Q: The target is ketosteroid isomerase, with this sequence: MTREEMDELFERHCAAEAANDVDAIMDTLAEDVEHDAVGDPQGTLRDPAAIAQRYRDLFDAISEDKMETVHRYYGEDFFVDESHWYGRATGTFLGIPGGNRPIDFRILHVCEIRDDKISRENVWLDTAAIMQQLTAPA

The starting minibinder is: SDEEDELAAVLAYYMARNAGSESDAEDRLLARFSPEQLDRLLARLERQMPPEEFEPRRARIERFMQ

Predicted structure:
Amino acid sequence: MTREEMDELFERHCAAEAANDVDAIMDTLAEDVEHDAVGDPQGTLRDPAAIAQRYRDLFDAISEDKMETVHRYYGEDFFVDESHWYGRATGTFLGIPGGNRPIDFRILHVCEIRDDKISRENVWLDTAAIMQQLTAPA
Amino acid sequence: SDEEDELAAVLAYYMARNAGSESDAEDRLLARFSPEQLDRLLARLERQMPPEEFEPRRARIERFMQ
């Protein structure tokens, strides 16, 4: 894929996430995708039903206002997207009650590409910043 | 290059903000780094985390410098 094609794929994936559209998210992923949310106790998921449930659980925990790309790095068959996420913790997030608090944090996506789909997605959150925001006095 | 330096800095940031977590995502990305990128990553991590968190990560990263 060209850099422009990788951008279009990732932007479609992110738009689906912002819309909480699990089916549209899964359409950007390979059928045999490996999905790793760093720090998630379930580890890397490969079952499409389990991956879809991971997204549904995420959407129960947080609500996105926007996500802005800071920079994107490209290899031949992968990219790394550095972004800043803004929204609210509308449910329990990272095991902490969210209290409908606004939160913002840096997020990193490392995505491998095969056959015009994301074949492996690794997502890194700024966990320390999130926990600090969620545990701060109201 | 500047881009390589930025990537190492970004990865160091997230590794430091997820101290104590391990992921095969690190292994996949580290395997793509040159020895020079790994040296820069190690230098940045040492400055960004306490020694007890740094040492296990140093040992892991050095395995990729073979």

A: All structures and outcomes here are computed predictions, plausible but never confirmed by measurement.

Q: Tyr13, in the binder's first helix, rests against target Arg106 and Asp126, hydrogen-bonding to the latter. Is predicted binding weaker or stronger with Tyr13→Phe?

A: Stronger, so this design becomes the current lead. Phe13 keeps both neighbours without the hydrogen bond, suggesting that the ring matters more than the hydroxyl.

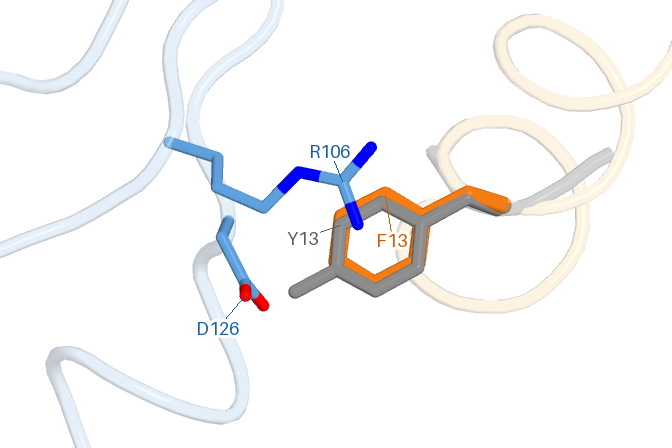
Tyr13→Phe, with the old side chain gray, the new one orange, and target Arg106 and Asp126 blue. These views use one predicted model apiece and draw its polar contacts as dashes; the text follows the consensus of the predictions, so the two can differ.

Q: In that helix, Glu6 grazes target His71, and Arg17 forms a salt bridge with target Asp126. Is Glu6→Phe with Arg17→Gln worth pursuing?

A: No, it is predicted to bind far worse, with no reliable placement on the target. Neutral glutamine cannot keep the salt bridge, but either replacement could be responsible.

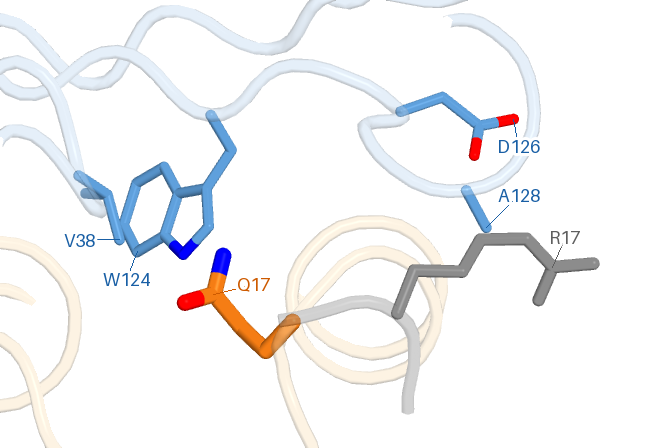
Arg17→Gln, overlaid on the earlier pose, near target Trp124 and Asp126.

Q: Binder Asn18 touches target Trp124. Arg28, in the binder's second helix, pairs with target Glu34 and Glu112 while lying against the like-charged Arg120. Does the binder attach better after Asn18→His and Arg28→Met?

A: No, it is expected to attach far less well, and its position becomes uncertain. Losing Arg28's salt bridges may contribute, though histidine's effect cannot be separated.

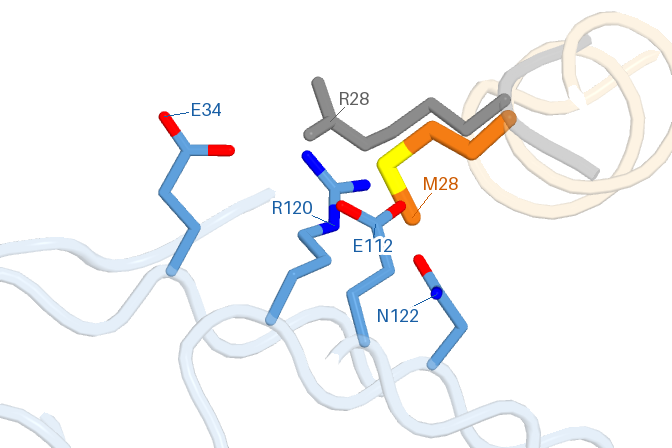
Arg28→Met, overlaid on the earlier pose, near target Glu34, Glu112 and Arg120.

Q: What's the verdict on Arg28→Asp alone, at that same salt-bridging position?

A: Unfavorable: much weaker predicted binding, with no dependable bound arrangement. Aspartate is short and negative, so target Glu34 and Glu112 probably repel it.

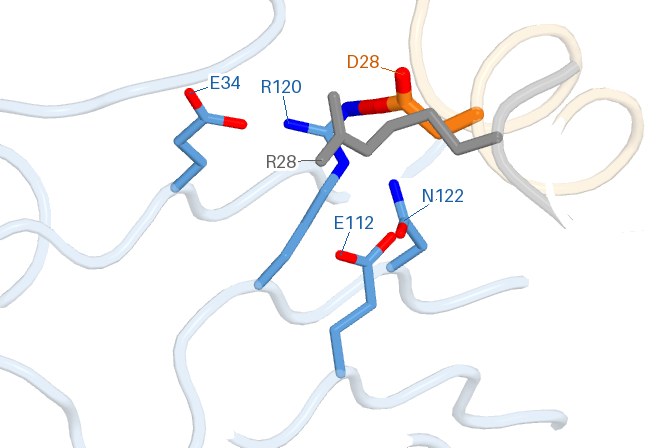
Arg28→Asp beside target Glu34, Glu112 and Arg120.

Q: Binder Glu3, in the first helix, pairs with target Arg3, while binder Leu29, in the second, contacts target Phe78 and Val110. Does Glu3→Phe with Leu29→Val hurt or help?

A: It hurts predicted binding badly, leaving the docking unresolved. The cause could be the missing charge pair, valine's shorter reach, or both.

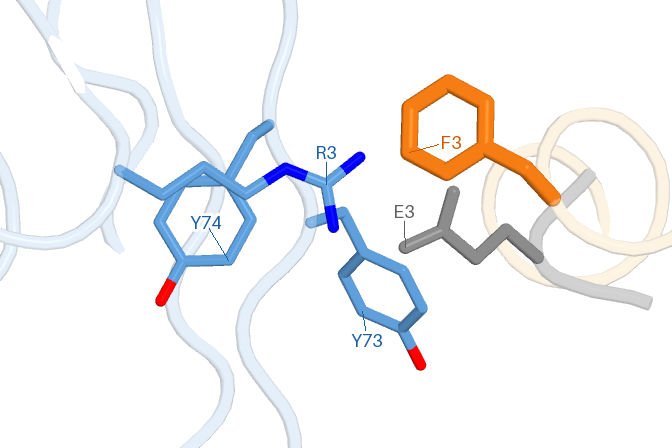
Glu3→Phe near target Arg3, Tyr73 and Tyr74.

Q: Binder Leu7 sits against target Tyr73 and Val80. Binder Arg32, in the second helix, touches target Phe78 and forms salt bridges with Asp77 and Glu112. Leu7→Pro with Arg32→Ile would impair recognition: true or false?

A: True, predicted recognition suffers greatly, and no convincing complex emerges. Proline tends to break helices and may disrupt the first one, although this design doesn't isolate it.

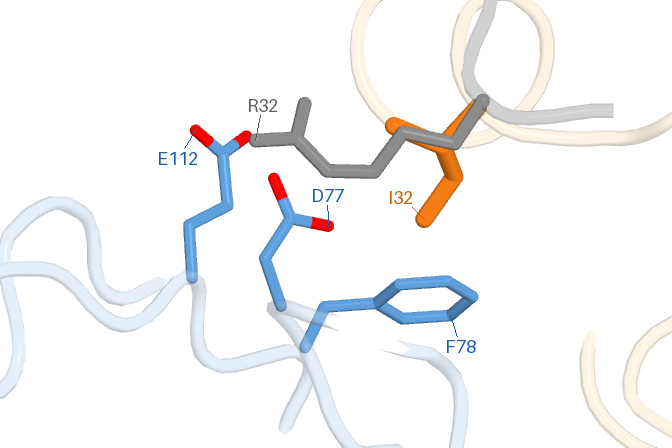
Arg32→Ile, overlaid on the earlier pose, near target Asp77, Phe78 and Glu112.

Q: Ala25, in the binder's second helix, lies against target Asn122 and Trp124. Is Ala25→Phe worth pursuing, together with Arg32→Lys at the position bridging target Asp77 and Glu112?

A: No, modelled binding is far worse, and the new contacts are uncertain. Lysine preserves the charge, so crowding by phenylalanine is a plausible but unproven cause.

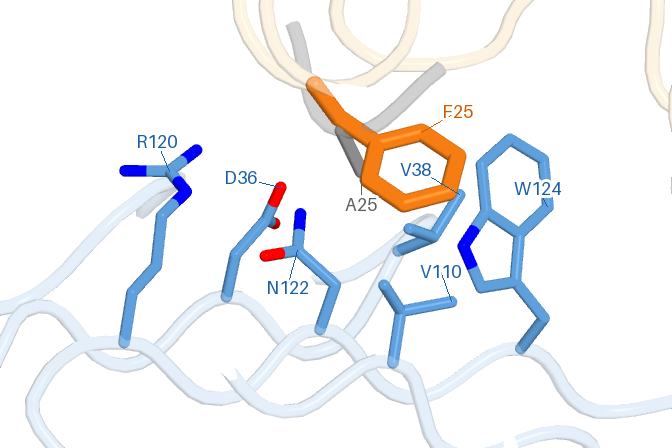
Ala25→Phe near target Asn122 and Trp124.

Q: Binder Val10, in the first helix, meets target Glu82 and Leu108, and binder Ser21, in a loop, brushes target Val38 and Gly39. Does Val10→Phe with Ser21→Ile improve attachment?

A: No, predicted attachment is far poorer, without a trustworthy placement. A ring may not fit in valine's space, though the loop replacement could also matter.

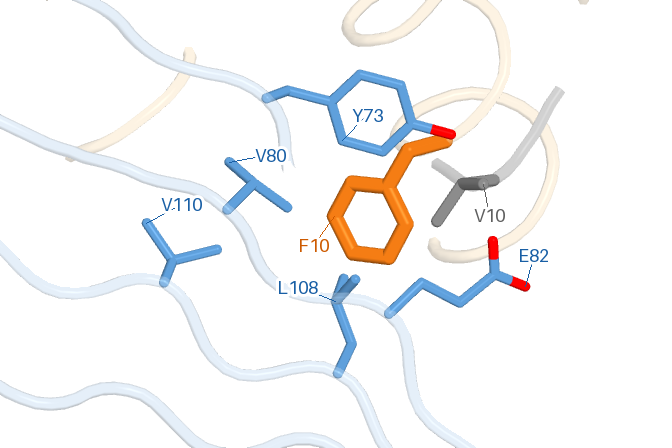
Val10→Phe, overlaid on the earlier pose, near target Glu82 and Leu108.

Q: In the binder's first helix, Tyr14 lies across target Arg106, Ile107, Leu108 and Trp124, hydrogen-bonding to Ile107's backbone. Binder Asn18 also touches Trp124. What's the verdict on Tyr14→Phe with Asn18→Phe?

A: Favorable: stronger predicted binding, making this the current lead. Phe14 loses the hydrogen bond but adds target Leu125, and Phe18 reaches target Val38 as well as Trp124. Binder Met15 and Glu26 also meet Trp124. Broader nonpolar packing probably helps, though neither replacement can take sole credit.

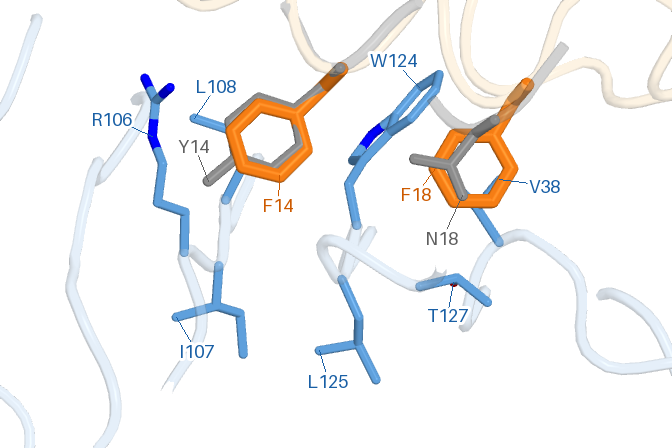
Tyr14→Phe and Asn18→Phe among target Val38, Leu108, Trp124 and Leu125.

Q: With binder Phe18 now against target Val38 and Trp124, does Phe18→Leu hurt or help?

A: Neither, by prediction, so the current lead keeps phenylalanine. Leu18 loses Val38 but retains Trp124, suggesting that a smaller hydrophobic side chain suffices.

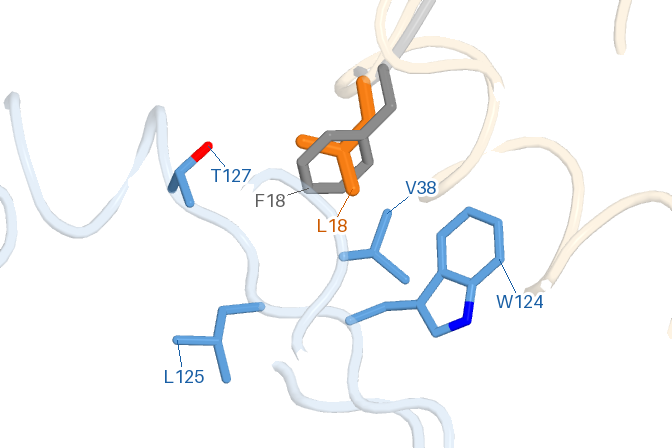
Phe18→Leu near target Val38 and Trp124.

Q: Binder Glu6 now touches target Tyr73, and binder Arg32 still engages target Asp77, Phe78 and Glu112. Glu6→Arg with Arg32→Ile would impair recognition: true or false?

A: False; predicted recognition improves, and both replacements enter the current lead. Arg6 hydrogen-bonds to target Tyr73 and forms a salt bridge with target Glu82. Ile32 gives up the salt bridges but stays against Phe78 and Glu112, while binder Phe33 gains target Val80. A positive charge near Glu82 may explain the gain, though the two effects aren't separated. Isoleucine's acceptance here also points to proline as the earlier problem.

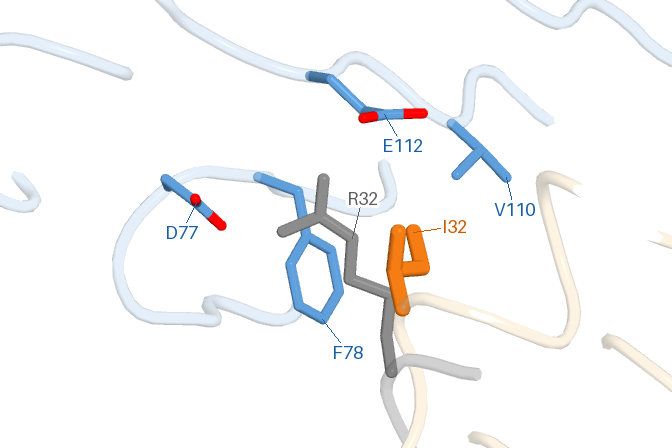
Arg32→Ile beside target Asp77, Phe78 and Glu112.

Q: Binder Phe13 contacts target Arg106 and Asp126, and binder Ile32 contacts target Phe78 and Glu112. Is binding weaker or stronger with the reversions Phe13→Tyr and Ile32→Arg?

A: Neither; predicted binding is about the same, and the current lead stands. The hydrogen bond to target Asp126 and salt bridges to Asp77 and Glu112 return, but binder Met15 and Phe33 lose packing. These changes may offset each other.

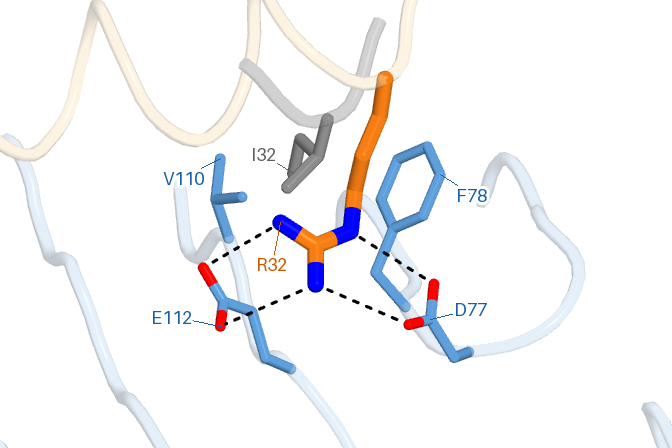
Ile32→Arg beside target Asp77, Phe78 and Glu112.

Q: Binder Phe14 spans target Arg106 through Leu108 and Trp124 through Asp126. Is Phe14→Ile worth pursuing?

A: No, it is expected to bind far worse. Ile14 reaches only target Leu108 and Trp124. Hydrophobicity alone seems insufficient where a broad, flat ring can cover both strands.

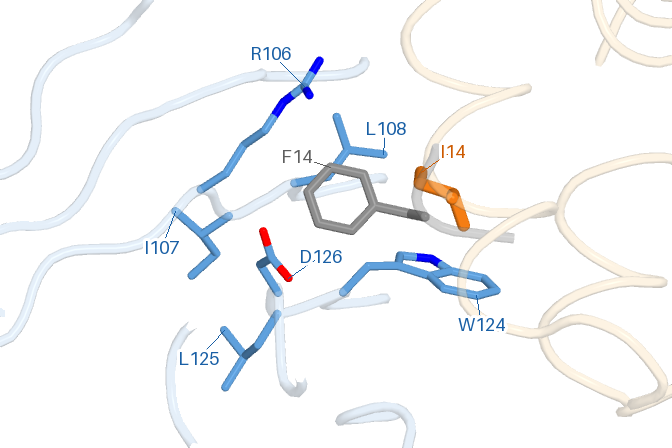
Phe14→Ile among target Arg106, Leu108, Trp124 and Asp126.

Q: Binder Ile32 leans on target Phe78 and Glu112, while Arg57, in the binder's fourth helix, has no consistent target partner. Does the binder attach better after Ile32→Arg and Arg57→Leu?

A: No, computed attachment is far weaker. Arg32 regains its salt bridges, Leu57 likewise finds no lasting partner, and binder Phe33 loses target Val80. These contacts don't explain so large a drop.

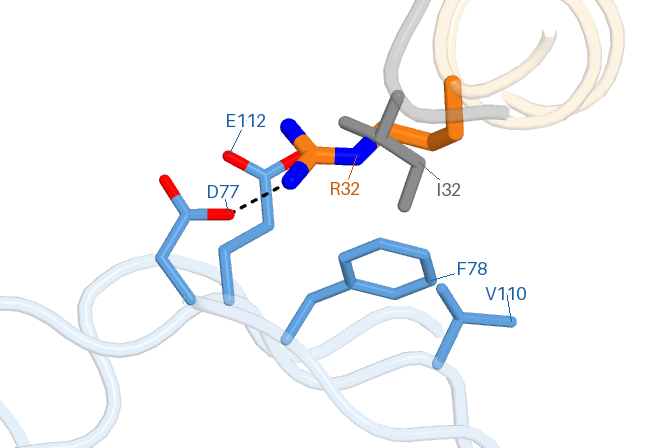
Ile32→Arg near target Asp77, Phe78, Val110 and Glu112.

Q: Phe33, in a binder loop, nestles against target Phe78 and Val80. What's the verdict on Phe33→Tyr?

A: Unfavorable: much weaker predicted binding. Tyr33 holds no stable contact with the target, perhaps because its hydroxyl is costly to bury against this nonpolar patch.

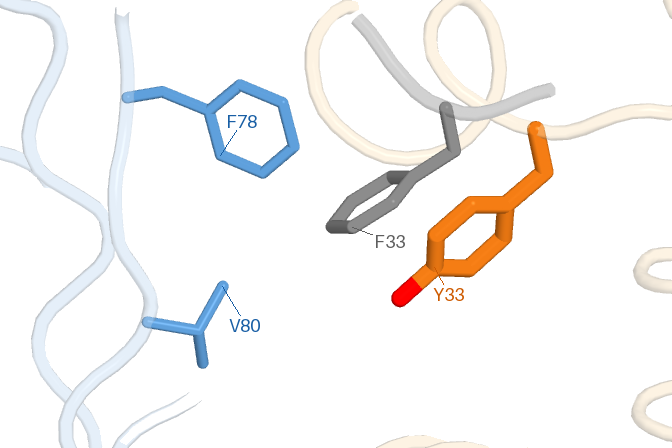
Phe33→Tyr near target Phe78 and Val80.

Q: Binder Val10 still sits against target Glu82 and Leu108. Does Val10→His hurt or help?

A: It hurts predicted binding greatly. His10 touches target His71 and hydrogen-bonds to Glu82 but loses Leu108, and binder Arg6 no longer packs against target Tyr73. Together with the earlier Phe10 design, this suggests a site suited to a compact, nonpolar side chain.

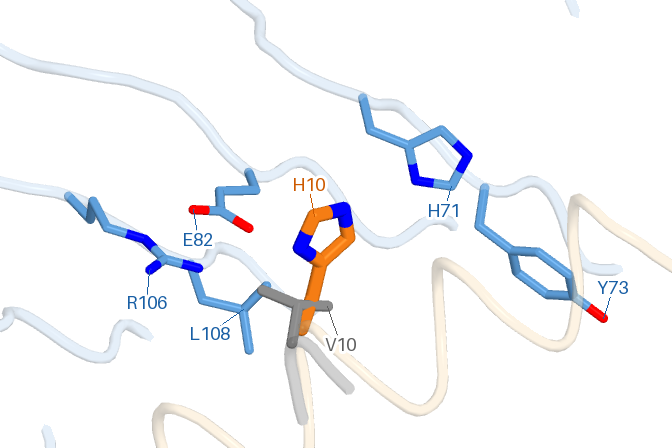
Val10→His near target His71, Glu82 and Leu108.

Q: Which design is best overall?

A: The current lead, carrying Glu6→Arg, Tyr13→Phe, Tyr14→Phe, Asn18→Phe and Arg32→Ile. It is predicted to bind far better than the starting design, with a confidently modelled interface.

Its sequence is: SDEEDRLAAVLAFFMARFAGSESDAEDRLLAIFSPEQLDRLLARLERQMPPEEFEPRRARIERFMQ

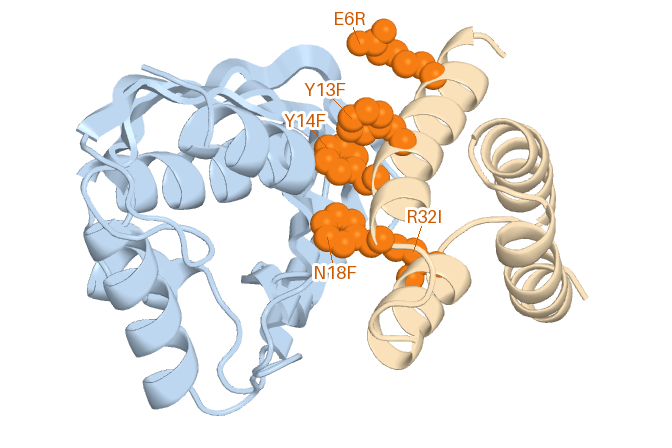
The final complex, with the target pale blue, the binder pale orange, and side chains differing from the start as orange spheres.

Q: What does this target want from a binder?

A: The predictions favor two helices laying a largely hydrophobic face across the target's strands. The clearest preferences are phenylalanine at binder position 14, over target Leu108 and Trp124; phenylalanine at 33, against target Phe78 and Val80; and compact valine at 10. Position 18 accepts phenylalanine or leucine, and the ring at 13 needs no hydroxyl. Binder Leu7, Met15 and Leu29 extend this face.

Around it, the predictions favor positive side chains facing acids: binder Arg28 near target Glu112 and, less certainly, binder Arg6 near target Glu82. Position 32 can do without its salt bridges.

They argue against a negative charge at 28, rings at 10, isoleucine at 14 and tyrosine at 33. Proline in the first helix and bulk at 25 also look risky, though that evidence comes only from paired replacements.